# Nanobody side chains at the helical face of a Shewanella STAS domain

A histidine projects from a helix of the target, a STAS domain-containing protein from Shewanella, and in the starting model it met both a framework tyrosine and a CDR3 tryptophan of the nanobody. Small and hydrophobic residues line the same helix, with aromatic and acidic residues nearby.

Target sequence: MLEFVTQGDRCKLVGELSQQAVVQHWPKVDGLIGNQVNNLDLSGLIYSDTAGIALLIHLCGLATQAGRTLTLHSAPAQLQKLIGLYDLQDFFVEEAQ

Starting nanobody: EVQLVESGGGLVQTGGSLRLSCTASGSISNFLFMGWYRQVPGTQYELVAGILADGGELYEDSVKGRFTISRDNAKNTLYLQMNSLKPEDTGMYYCAGFRVGQRRWSWGQGTQVTVSS

The two are predicted to dock like this:
Amino acid sequence: MLEFVTQGDRCKLVGELSQQAVVQHWPKVDGLIGNQVNNLDLSGLIYSDTAGIALLIHLCGLATQAGRTLTLHSAPAQLQKLIGLYDLQDFFVEEAQ
Amino acid sequence: EVQLVESGGGLVQTGGSLRLSCTASGSISNFLFMGWYRQVPGTQYELVAGILADGGELYEDSVKGRFTISRDNAKNTLYLQMNSLKPEDTGMYYCAGFRVGQRRWSWGQGTQVTVSS
Repeated sequence: MLEFVTQGDRCKLVGELSQQAVVQHWPKVDGLIGNQVNNLDLSGLIYSDTAGIALLIHLCGLATQAGRTLTLHSAPAQLQKLIGLYDLQDFFVEEAQ
Repeated sequence: EVQLVESGGGLVQTGGSLRLSCTASGSISNFLFMGWYRQVPGTQYELVAGILADGGELYEDSVKGRFTISRDNAKNTLYLQMNSLKPEDTGMYYCAGFRVGQRRWSWGQGTQVTVSS
């Protein structure tokens, strides 16, 4: 199950970002995130696969097309492995604190 | 850098069909994701349909059952078969994708689809 918890300009993703969740949410995610959110907090994700990565990259692409930057924060260890496998570090921010 | 070029748009009556093509200047086999986006002027882009590297297909709810995405890796071409078209399907349709290793999006110039009532 995947939930979106929005607070101001940040949205926290909680749960599993899997192909099933991607198929369920992708048509609506643009409306759920909105044009006010510039920061996604990934620390609540317990799982992601290639479909999940594609969704995150999609959101970044949409923001760029709108003249905005969507920053992805605090990817958990499992997602960091996928990020490294696909050489996508430039899309993700790992803040020291 | 891979360039994407759309074709197949046009004017069609309600209930009609169109097939959009998106030809890439290089291999499409290493795209993490490719998809069709549409925009009505003054609005945000919306994903209409997408296809993942593993063949998984994604559809916006309003087009499910009417549109079919597919790709032909040998021809480096992505397709969108659009059936039972409605006036609300009118818009500029863009082919876009993200290649592994290049770490950037490729976007086409768009092809206009207009559905008359």

All structures and outcomes described here were predicted by computer, and none was measured. Each round introduced mutations into the best design so far, called the template, and was judged against it. Residues are numbered sequentially along each chain, without an antibody numbering scheme.

## The polar margins at target Q19 and D87

Round 1 checked G56T in silico, and it looked like an improvement. The CDR2 glycine had only grazed target Q19, whereas threonine supplied a hydroxyl and formed a hydrogen bond with it. Binder D61 also gained a salt bridge to target K28. These polar contacts plausibly explained the gain, and T56 entered the template.

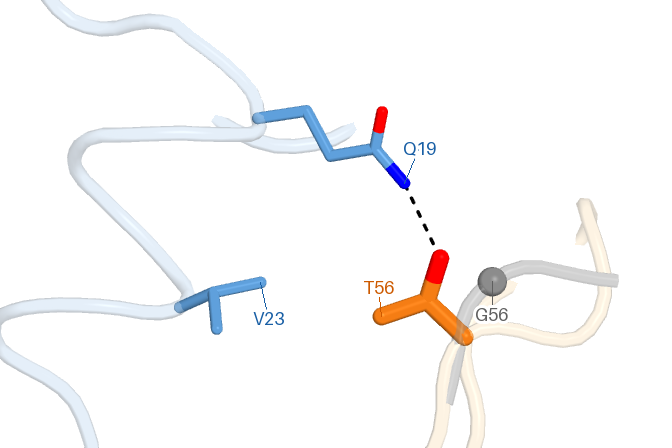
G56T beside target Q19 and V23, with the old residue in gray, the new in orange and the target's residues in blue. Throughout, dashed lines are the polar contacts of just the one model drawn; the text counts only contacts that most of the models share.

In round 2, the F33L, V100I, Q102A and R103K mutations together enhanced predicted affinity. CDR1 position 33 moved from target W26 to H58. In CDR3, I100 kept the valine's packing on target Y86, and A102 came into light contact with F91. Binder R103 had formed salt bridges with target D87 and D90, but lysine only brushed D90 and F91, and the D61 bridge also disappeared. Those ion pairs thus seemed dispensable. No single mutation could be credited, and all four were carried forward.

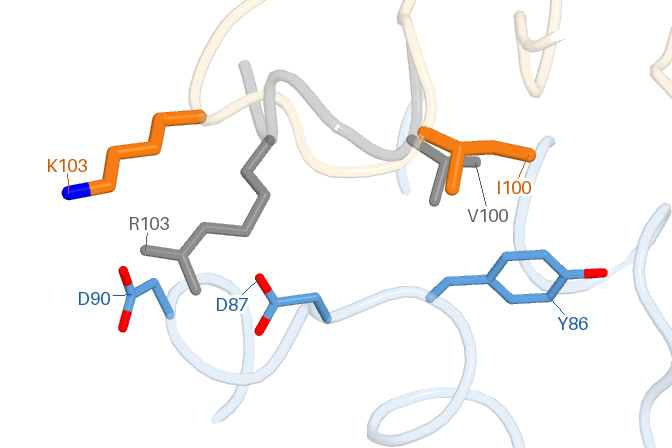
R103K and V100I with target Y86, D87 and D90.

## CDR2 against target V22, W26 and A51

Once D54Y and L58K were made in round 3, the binder was expected to grip far more loosely than the template. Binder D54 had lain lightly against target Q19 and A51, while L58 had packed on V22, V23 and W26. The variant could not be placed reliably. A charge on that hydrophobic patch was a likely cost, although the bulky tyrosine may have contributed. Both were discarded.

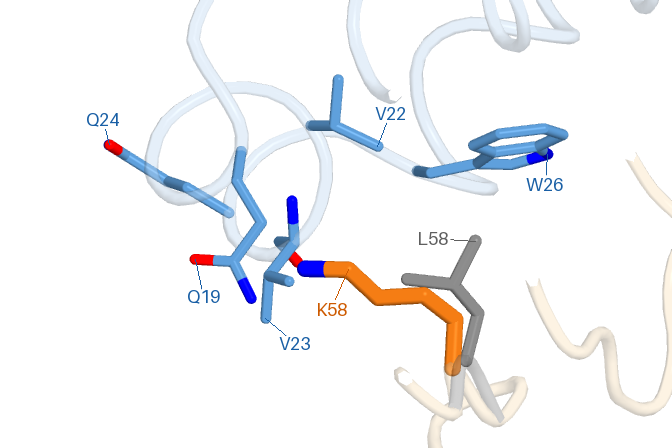
L58K, laid onto the earlier design's pose, with target V22, V23 and W26.

With L52N introduced in round 4, predicted affinity fell sharply. The CDR2 leucine had rested on target A51 and A54, and its replacement left the binding orientation uncertain. Asparagine is close to leucine in size, but alanine methyl groups offer its amide no hydrogen-bond partner, which suggested that polarity was the problem. Leucine stayed.

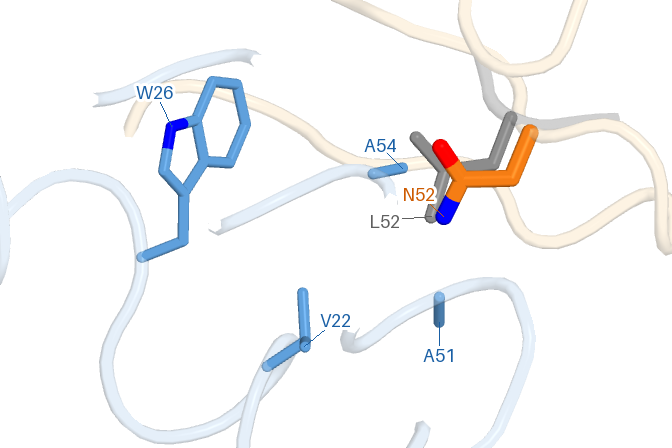
L52N near target A51 and A54.

Round 5 combined L32V, L52Y, Y59W and W105Y, and was computed to be far worse than the template. The binder shifted on the target. In CDR1, the shorter V32 kept target A54 but lost I57, while Y52 packed on Q19 and A51 and left A54. Position 59 exchanged a glancing contact with target P27 for one with W26, and binder D61 settled on P27. Y105 retained the tryptophan's packing on target I57, H58 and G61 without its hydrogen bond to the I57 backbone. The causes could not be separated, and the set was dropped.

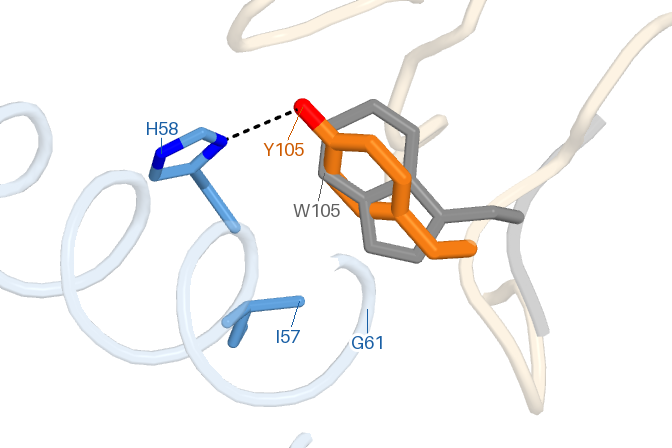
W105Y against target I57, H58 and G61.

Round 6 examined L52Q, which the calculation marked as a large step down. Glutamine still packed on target A51 and even formed a hydrogen bond to its backbone, but it lost the leucine's contact with A54, and binder L32 left target I57. The new bond apparently did not repay the cost of placing an amide on a nonpolar surface. The template was unchanged.

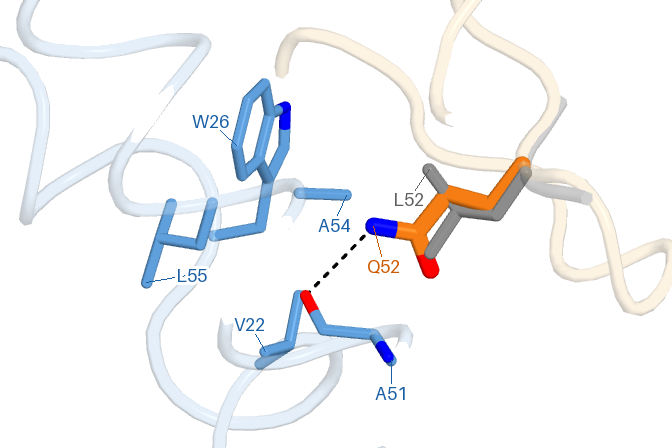
L52Q with target A51, A54 and neighbouring residues.

## The hydrophobic surface around target I57

The F98A mutation of round 7 raised predicted affinity. This CDR3 phenylalanine had packed on target I57, L88 and F91, and alanine kept I57 and F91. Binder G101 gained a backbone-to-backbone hydrogen bond with target D87, while A102 and W105 came to pack on F91. Removing the ring may have let the loop settle closer, outweighing the lost packing of binder L32 on I57, L33 on H58 and T56 on Q19. A98 joined the template.

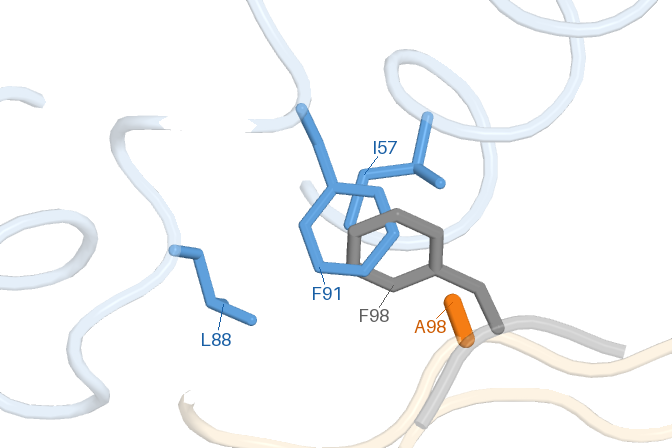
F98A facing target I57, L88 and F91.

With L32H and G101W in place in round 8, the modelled grip became much weaker. Binder L32 had been packing on target T50, I53 and A54, and G101 had supplied the backbone bond to D87. No dependable complex emerged. Histidine may have been too polar for its surroundings, or tryptophan may have prevented a loop conformation open to glycine. Neither was kept.

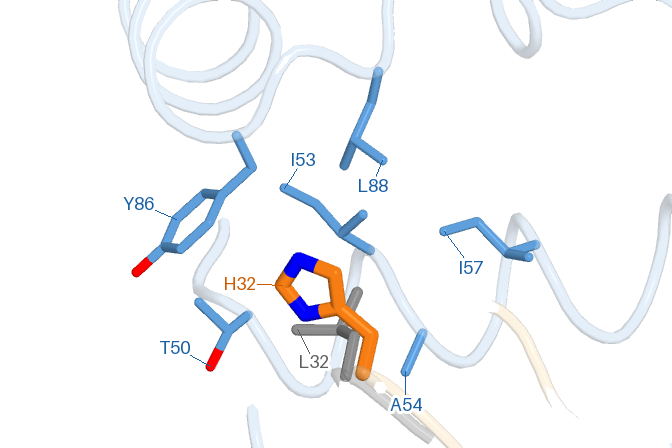
L32H among target T50, I53, A54 and I57.

When L52F was introduced in round 9, computed affinity dropped steeply. Leucine had packed on target A51, whereas phenylalanine left it for V22 and A54. Hydrophobicity alone was therefore insufficient, and the broad, rigid ring probably fitted poorly here. The mutation was rejected.

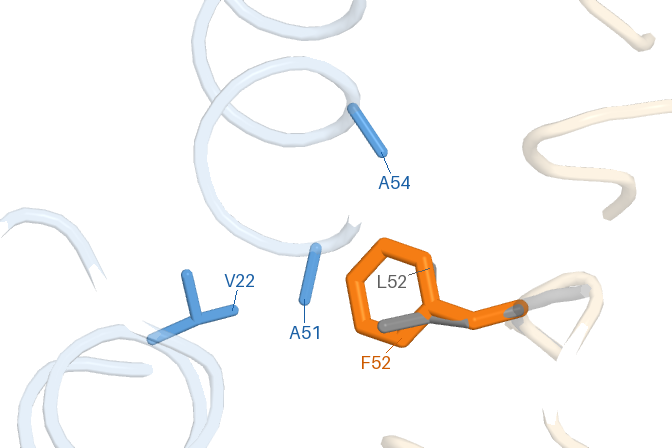
L52F beside target V22, A51 and A54.

Round 10 paired L32S with L58I, and the prediction was far below that of the template. The binder's leucines had covered separate patches, L32 on target T50, I53 and A54, and L58 on V22, V23 and W26. The variant had no trustworthy placement. Serine removed much nonpolar surface and isoleucine moved a branch toward the backbone, so either could have disrupted packing. Both leucines remained.

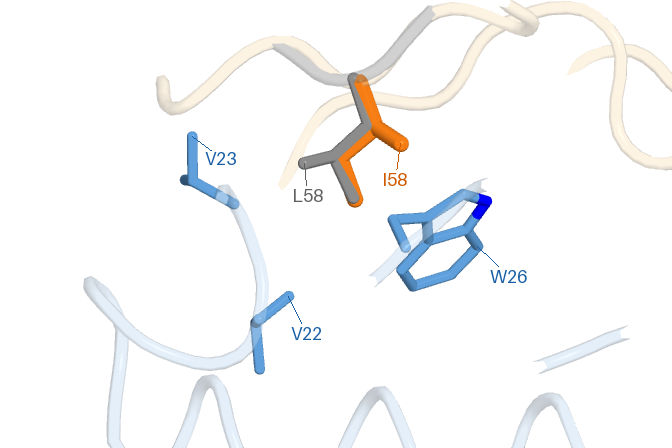
L58I, superimposed on the earlier design's pose, with target V22, V23 and W26.

## The region from target T50 to F91

Modelled in round 11, A53I with W105L appeared to weaken binding. CDR2 position 53, previously without a steady contact, just reached target T50. In CDR3, W105 had spanned target I57, H58, G61 and F91, but leucine held only G61. Binder L32 traded A54 for Y86 and L33 regained H58, while A98 left F91 and the G101 backbone bond broke. Reduced CDR3 contact was a possible cause, and the pair was set aside.

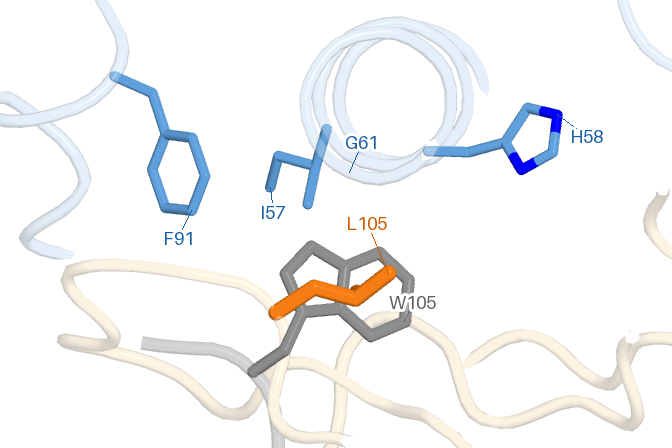
W105L with target I57, H58, G61 and F91.

The K103E mutation in round 12 reduced predicted affinity. The CDR3 lysine had packed against target D90, which glutamate scarcely reached. Although the lysine had formed no salt bridge, a negative charge beside this aspartate was probably repelled. K103 was retained.

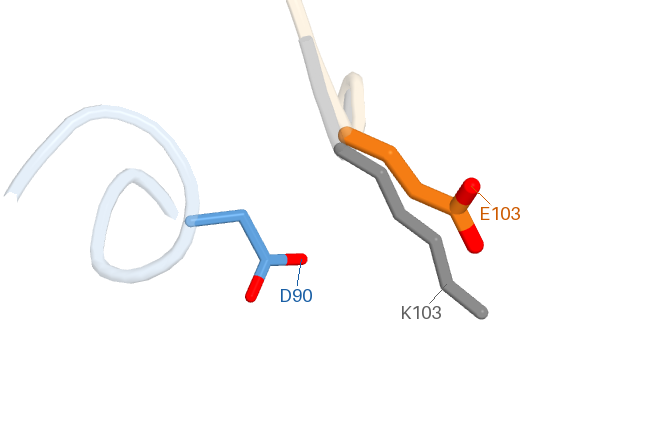
K103E next to target D90.

Once A102I and R104G were made in round 13, the binder was predicted to hold less tightly. Binder A102 had packed on target F91, yet the larger isoleucine only skimmed it, as position 104 did both before and after. L33 regained target H58, but G101 lost its bond to D87. Added bulk or added flexibility may have unsettled CDR3, and neither mutation was adopted.

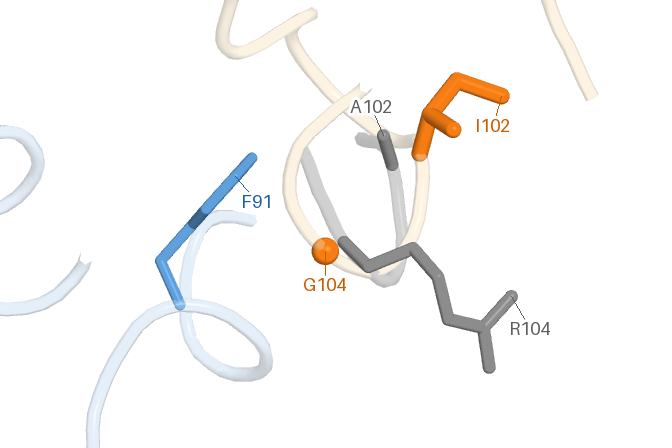
A102I and R104G near target F91.

With L32W introduced in round 14, expected affinity declined. Tryptophan kept the leucine's contacts with target T50 and I53, lost A54 and extended to I57, Y86 and L88, while binder L33 recovered H58. However, binder I100 left Y86, A102 left F91 and the G101 backbone bond was lost. The large CDR1 ring seemed to gain its contacts at the expense of CDR3, and leucine stayed.

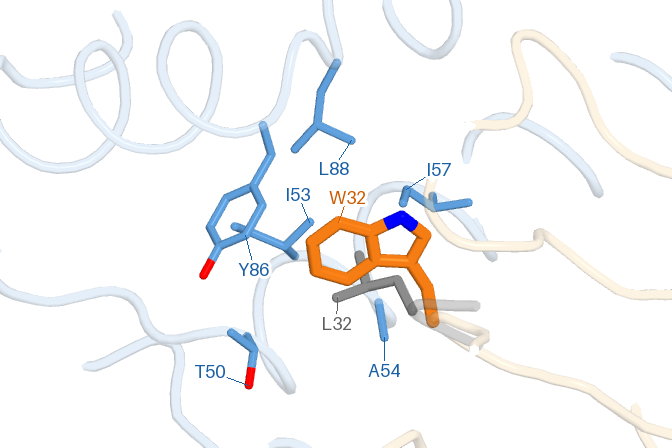
L32W with target T50, I53, I57, Y86 and L88.

## The helix from target T50 to G61

Round 15 tested L52D, which was computed to be much poorer than the template. Leucine's packing on target A51 gave way to a complex that could not be modelled with confidence. A carboxylate would have to shed water here with no compensating charge, a likely harsher form of the penalty on the amides. It was not carried forward.

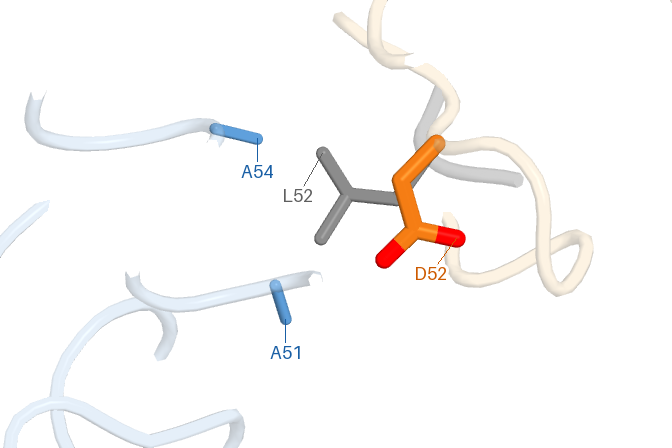
L52D facing target A51 and A54.

Checked in silico in round 16, L52I looked like a large improvement. Where leucine had packed on target A51 alone, isoleucine covered both A51 and A54. Binder L32 also regained target I57, and L33 regained H58. Since the isomers share size and hydrophobicity, the branch nearer the backbone presumably fitted the helix better and helped seat CDR1. I52 became part of the template.

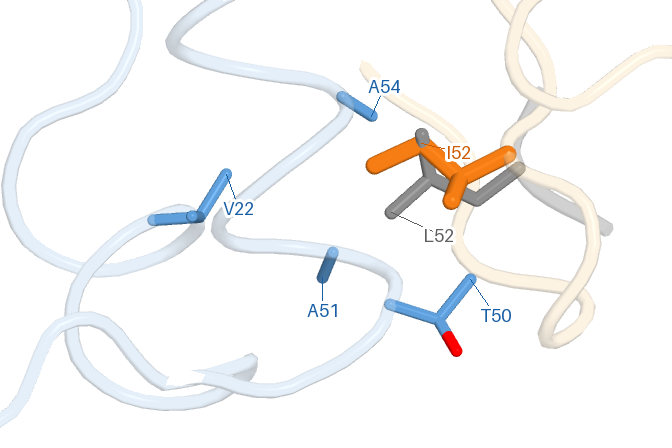
L52I with target T50, A51 and A54.

In round 17, the A53L and W105M mutations together increased predicted affinity. Binder A53 had merely grazed target T50, whereas leucine packed on T50 and Y86. Methionine kept the tryptophan's contacts with G61 and F91 but gave up I57 and H58. Binder L32 moved from target I53 and A54 toward Y86, framework W107 gained a hydrogen bond to Q65, and G101 lost its bond to D87. The new CDR2 packing may have offset the smaller CDR3 residue, though neither mutation was tested alone. Both were kept.

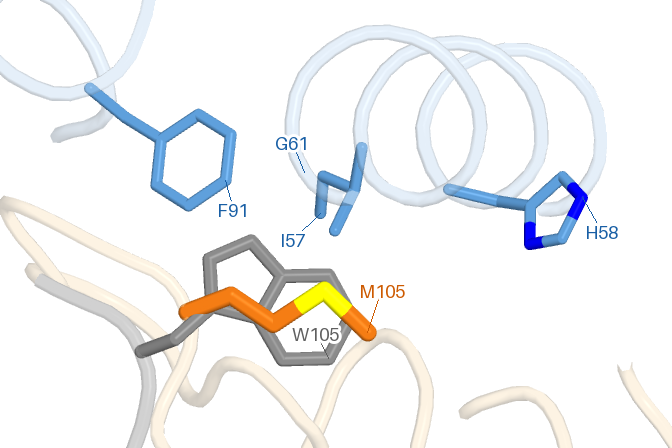
W105M along target I57, H58, G61 and F91.

## The interface as a whole

The round 17 design was the best overall, with a confidently modelled interface and predicted binding far better than at the start. It carried F33L, L52I, A53L, G56T, F98A, V100I, Q102A, R103K and W105M.

Final nanobody: EVQLVESGGGLVQTGGSLRLSCTASGSISNFLLMGWYRQVPGTQYELVAGIILDGTELYEDSVKGRFTISRDNAKNTLYLQMNSLKPEDTGMYYCAGARIGAKRMSWGQGTQVTVSS

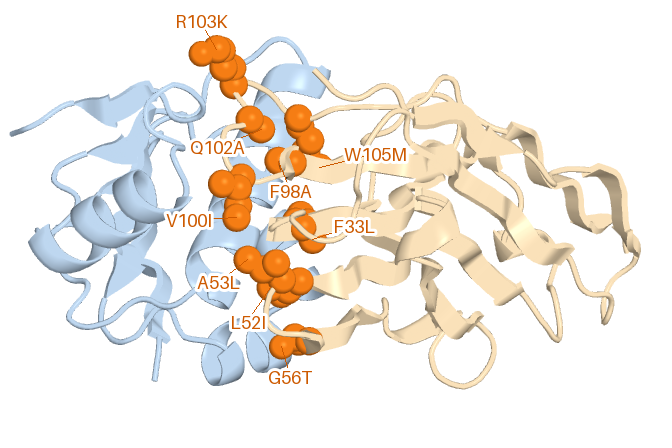
The final complex, with the target in pale blue, the binder in pale orange and side chains that differ from the start as orange spheres.

The predictions favored closely fitted aliphatic side chains across the centre of this site. Binder position 52, over target T50, A51 and A54, gave the clearest evidence: isoleucine surpassed leucine, while amides, aspartate and phenylalanine fared far worse. Leucine suited position 32, against target I57, Y86 and L88, and position 58, against V22, V23 and W26, although replacements at 58 were only tried in combination. Binder L33, L53, I100 and M105 completed the nonpolar cover, each having arrived with other mutations.

In CDR3, the models favored alanine over phenylalanine at 98, and the best design kept small residues at 101 and 102, with G101 ultimately bonded to the backbone of target Y86. The framework contributed throughout, with Y37 on target H58, L47 on W26, and Y45 and W107 on Q65. Polar groups were favored where they had a partner, as with binder T56 at target Q19. The predictions argued against polar or charged groups on the alanine patch, an acid beside target D90, and large rings at binder positions 32, 52 and 98, where extra bulk appeared to cost more than it gained.